Side-chain changes in a nanobody against a bacterial Rieske domain-containing protein

The starting design is a nanobody that rests its CDR2 and CDR3, plus a little of CDR1, against a patch of strands and loops on a bacterial Rieske domain-containing protein.

Target: MGMDRHMDQRPGRMGRRSFLDYLFGTGLAALAGAMLYPILHYLVPPKVKEVTASSVVAAKAGDLAPNAGKIVAFGGKPAIVLRTPEGEVRAFTAVCTHLACTVQYRADFKHVWCACHDGHYDLHGQVLAGPPPRPLEEFKVTVKDDDVIISRG

Starting nanobody: QVQLVESGGGSVQPGESLRLSCQASGRISSLQSVAWYRQAPGKQRELVARIFKSGYIIYGDSAWGRFTISRDNTRNTVYLQMTSLNVEDTAVYYCNGILLVDPITGEVEEYWGRGTQVTVSS

All structures and binding outcomes here are computed, and none has been measured. Numbering is sequential along each chain, with no antibody scheme.

The binder's F52 lies against target F109, W113, D118 and H120, and its I98 helps cover the first two. Around them, binder R50 forms a salt bridge with target D108, binder E110 forms another with target R106, and binder S54 hydrogen-bonds to target D118. Every change is made to the binder, on the best design so far, which I call the baseline.

The first variant is Y56H, replacing a CDR2 tyrosine that touches target H120 and A129. Once it is introduced, predicted binding is neither tighter nor weaker. Histidine keeps the contact with target H120, so a smaller ring seems adequate.

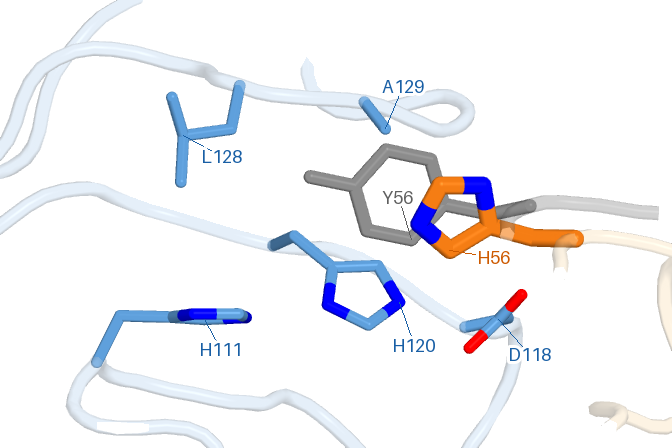
Y56H near target H120 and A129, with the old side chain gray, the new one orange and target residues blue. Throughout, dashed lines are the polar contacts of just the one model drawn; the description keeps to bonds found in a majority of the models.

Consider Q32I with T105I. Binder Q32, in CDR1, leans on target W113, while binder T105, in CDR3, only grazes target T102. Predicted affinity is about level with the baseline. The binder's I32 adds target A115 and D118, but its I98 leaves target W113 and its I105 finds no lasting partner, so gains and losses may cancel.

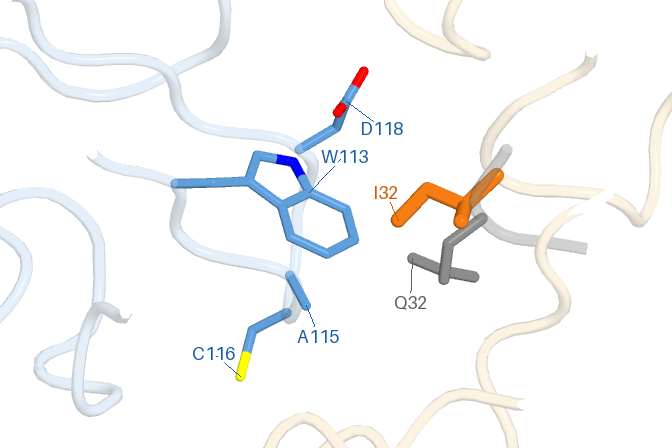
Q32I beside target W113, A115 and D118.

V108F with E110Q changes two CDR3 residues that meet target W113 and R106, respectively. Modelled engagement falls sharply. The phenylalanine lies against target R106, the glutamine holds nothing steadily, and binder R50 loses target D108. Losing both salt bridges is a plausible cause, though neither change is tested alone.

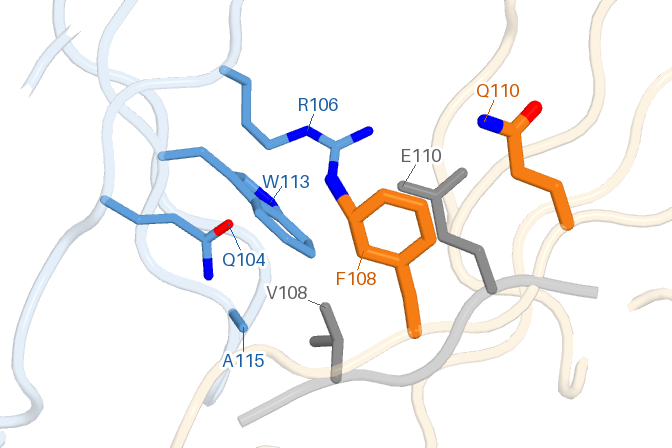
V108F and E110Q with target Q104, R106 and W113.

F52Y with V108F enlarges two residues that touch target W113. With these in place, the nanobody is predicted to bind far more weakly. It cannot be placed reliably on the target, so crowding is only a guess.

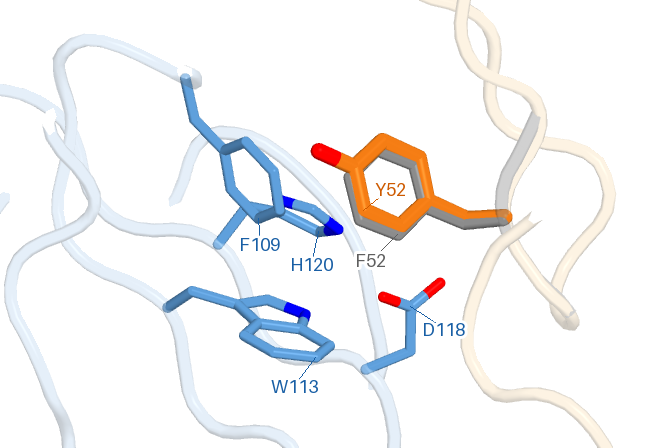
F52Y laid onto the earlier pose, among target F109, W113, D118 and H120.

Take Y56N with G106E, replacing the ring on target H120 and A129 and a CDR3 glycine that skims target Q104 and A115. Expected affinity is lowered. The glutamate gains contacts around target C101 and C116 and a hydrogen bond to the target A115 backbone, while the asparagine hardly reaches anything. The new contacts may not repay the lost ring packing.

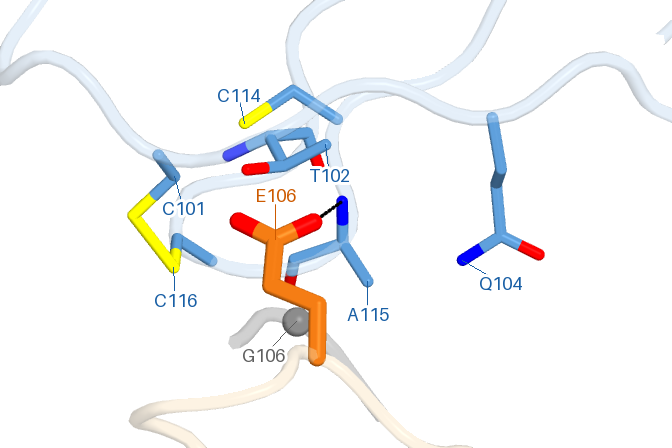
G106E near target C101, T102, A115 and C116.

R50M with F52L alters the CDR2 arginine paired with target D108 and the phenylalanine on target F109 and W113. Computed engagement drops steeply, and no dependable pose emerges. Giving up a salt bridge and aromatic packing together is probably costly.

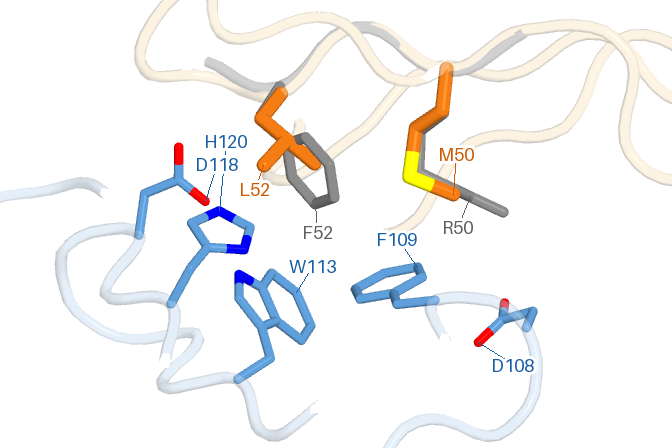
R50M and F52L laid onto the earlier pose, by target D108, F109 and W113.

Q32L and I58V change residues resting on target W113 and F109, respectively. Once they are made, predicted binding is much the same. Leucine adds target A115 and D118, while valine draws back from target F109. Binder R50 loses its salt bridge as binder D61 gains one with target K110, perhaps an even trade.

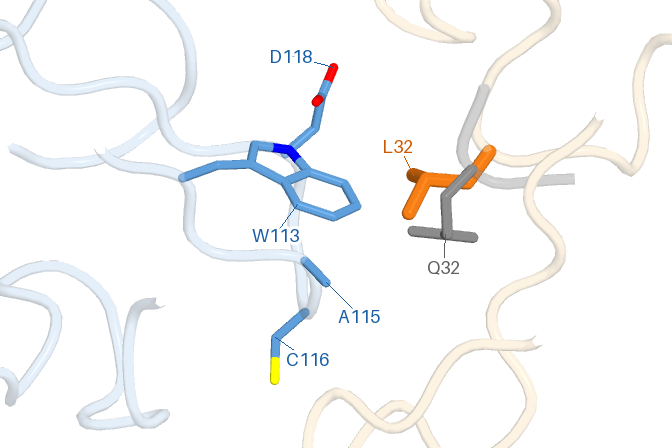
Q32L beside target W113, A115 and D118.

Consider E110D, which shortens the acid that pairs with target R106 and sits near the like-charged target D108. Predicted affinity is raised, and this becomes the baseline. Aspartate has the same partners, so the contacts do not explain the gain. A shorter side chain may hold the salt bridge with less loss of freedom.

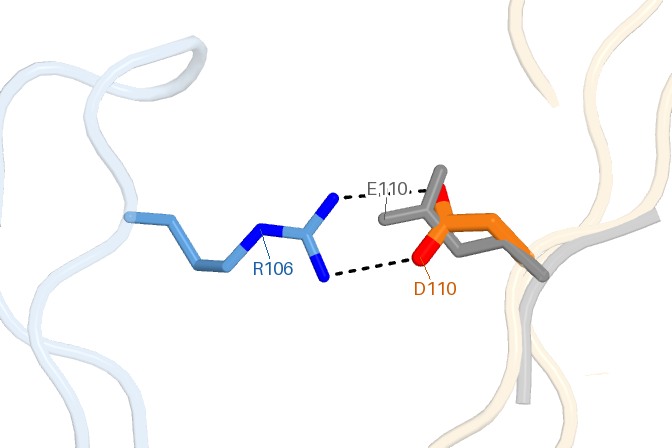
E110D facing target R106.

F52Y with S54M changes the central phenylalanine and the CDR2 serine hydrogen-bonded to target D118. Modelled engagement wanes greatly. Tyrosine keeps the same neighbours, but methionine touches target D118 without the hydrogen bonds. Their loss could be responsible, as could a poorly accommodated tyrosine hydroxyl.

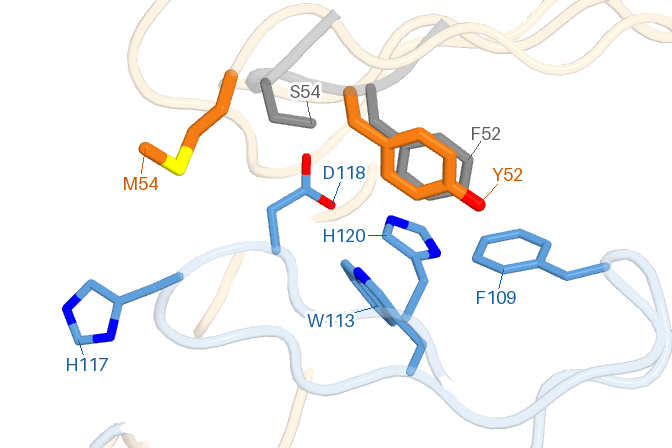
F52Y and S54M with target F109, W113, D118 and H120.

Y56K replaces the ring on target H120 and A129 with a flexible cation. Once it is introduced, the nanobody becomes a weaker predicted binder. Lysine still reaches both residues, but binder I58 loses target F109, suggesting that neighbouring packing is disturbed in this setting.

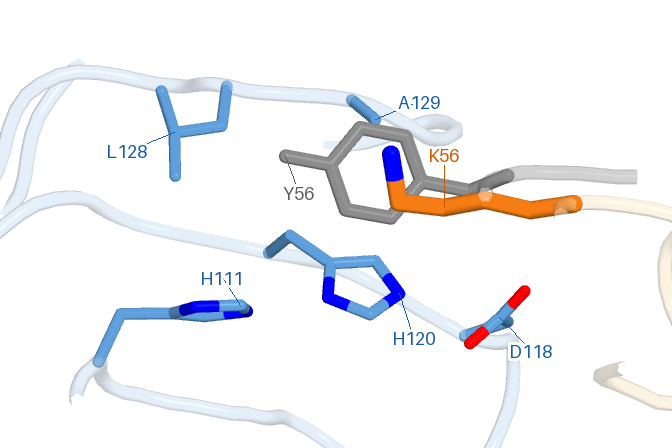
Y56K near target D118, H120 and A129.

Now take Y56D, replacing that same ring with an acid. Relative to the baseline, computed affinity is lowered. Aspartate gives up the packing and sits close to target D118, which also loses a backbone hydrogen bond with binder S54. Charge repulsion likely contributes.

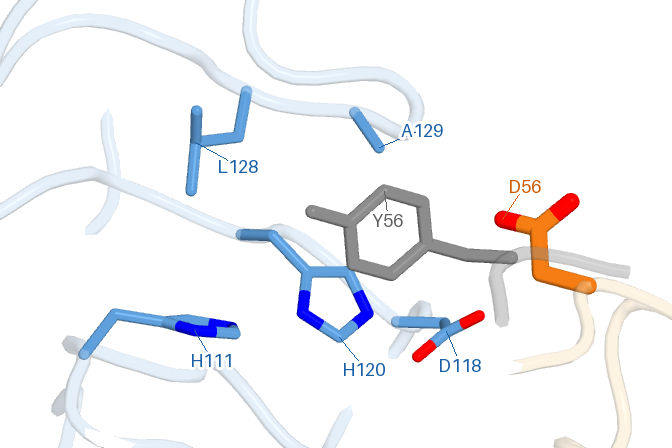
Y56D near target D118, H120 and A129.

T105A with V108T changes CDR3 residues that brush target T102 and rest on target W113, respectively. Predicted engagement strengthens, and both are carried forward. Threonine keeps the tryptophan contact and hydrogen-bonds to target Q104, while alanine stays peripheral. Adding a hydroxyl within valine's shape is the likelier explanation, although the changes are not separated.

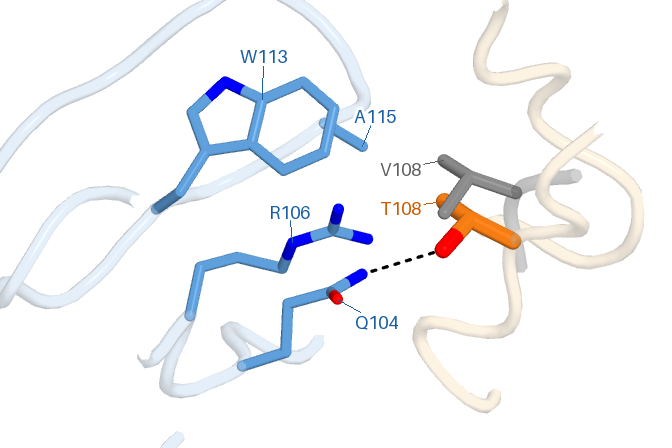
V108T with target Q104 and W113.

F52N and A105H replace the ring among target F109, W113, D118 and H120 and the alanine near target T102. With both introduced, expected binding is neither tighter nor weaker. Asparagine hydrogen-bonds to target D118, which may offset the lost aromatic contacts. Histidine scarcely meets the target.

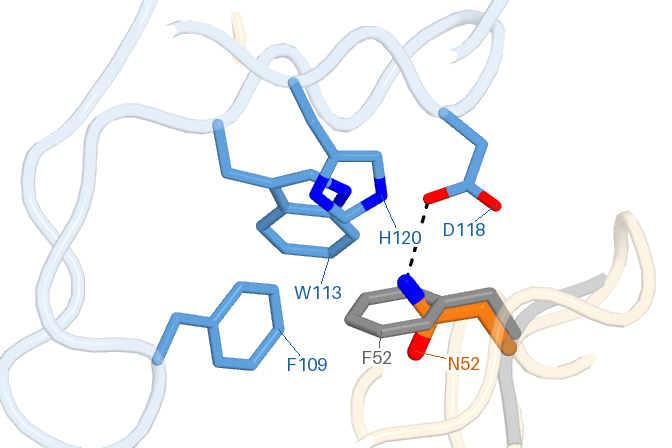
F52N among target F109, W113, D118 and H120.

Consider Q32Y with R50H. The glutamine now touches target W113 and A115, and the arginine holds target D108 and F109. Predicted affinity is greatly lowered, with no trustworthy pose to inspect. Histidine is shorter and mostly neutral, so it probably cannot sustain the salt bridge, but the tyrosine's bulk may matter too.

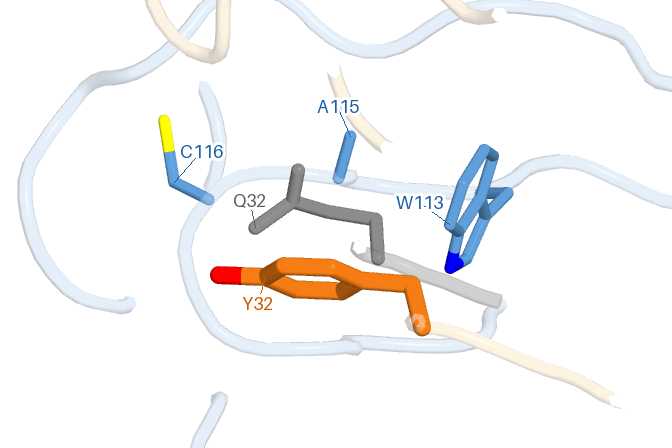
Q32Y beside target W113, A115 and C116.

G106D with D110R changes a glycine with a backbone hydrogen bond to target Q104 and the acid paired with target R106. Computed engagement weakens severely. The new arginine pairs with target D108 but faces the positive target R106. The new aspartate bonds to target Q104 while binder T108 loses that bond. Repulsion and a disturbed CDR3 could both contribute.

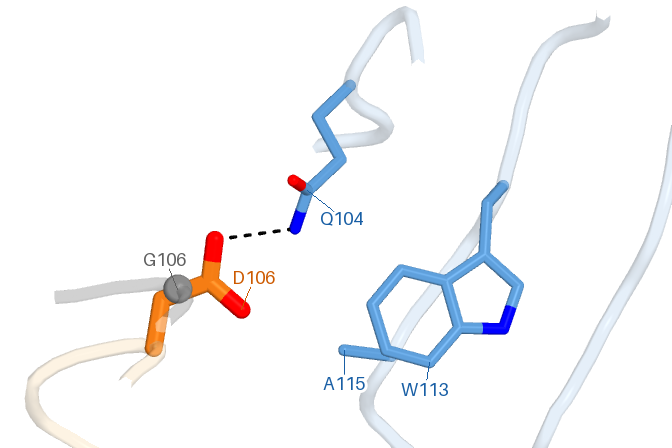
G106D near target Q104, W113 and A115, with the old binder laid onto the new pose.

Y56K with I58V replaces the tyrosine on target H120 and A129 and the isoleucine on target F109. Once both are introduced, predicted binding tightens, and they are kept. Lysine retains only target A129, valine has no stable contact, and binder P103 gains a backbone-to-backbone hydrogen bond with target T102. The local contacts do not explain the gain, though a small shift might seat CDR3 better. Y56K alone hurt an earlier baseline, so its effect may depend on I58V or the intervening CDR3 changes.

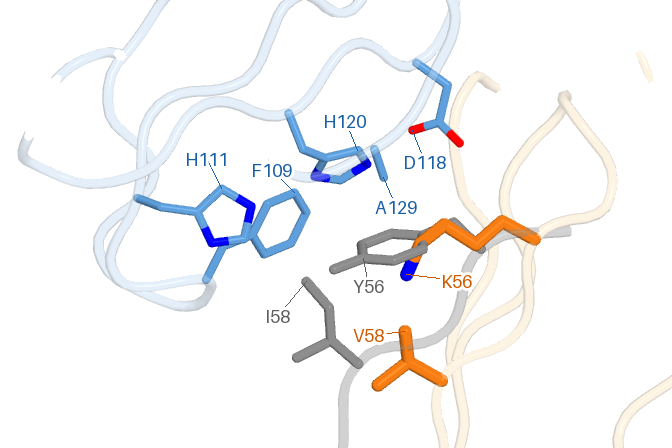
Y56K and I58V with target F109, H120 and A129.

The best design overall carries Y56K, I58V, T105A, V108T and E110D. It is predicted to bind far better than the start, with a confidently modelled interface.

Final nanobody: QVQLVESGGGSVQPGESLRLSCQASGRISSLQSVAWYRQAPGKQRELVARIFKSGKIVYGDSAWGRFTISRDNTRNTVYLQMTSLNVEDTAVYYCNGILLVDPIAGETEDYWGRGTQVTVSS

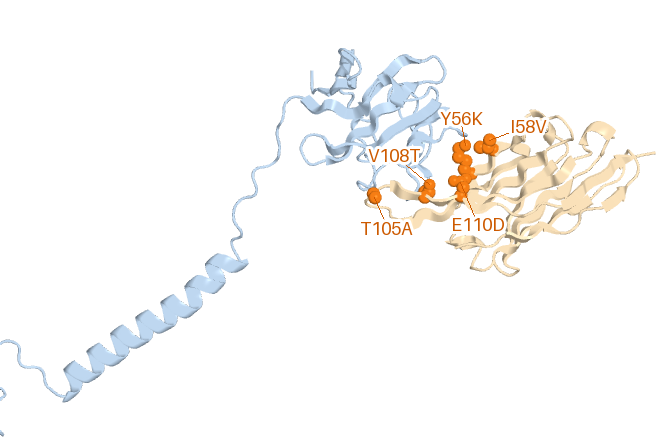
The final complex, with the target pale blue, the binder pale orange and side chains that differ from the start as orange spheres.

Against this target, the predictions favor packing over its F109 and W113, surrounded by well-matched polar partners. On the binder, F52, I98 and Q32 supply that packing, though position 32 accepts leucine or isoleucine and position 52 accepts a hydrogen-bonding asparagine in the pairs tried. The favored polar residues are arginine at 50 for target D108, serine at 54 for target D118, threonine at 108 for target Q104 and aspartate at 110 for target R106. CDR3 adds backbone hydrogen bonds with target T102 and Q104.

Binder position 56 depends on context: tyrosine and histidine do about equally well, lysine is favored only in the final combination, and aspartate beside target D118 is disfavored. The predictions also argue against replacing binder R50 or S54, removing the acid at 110, or introducing F52Y or V108F, with the caution that each of those large losses comes from a variant carrying two changes.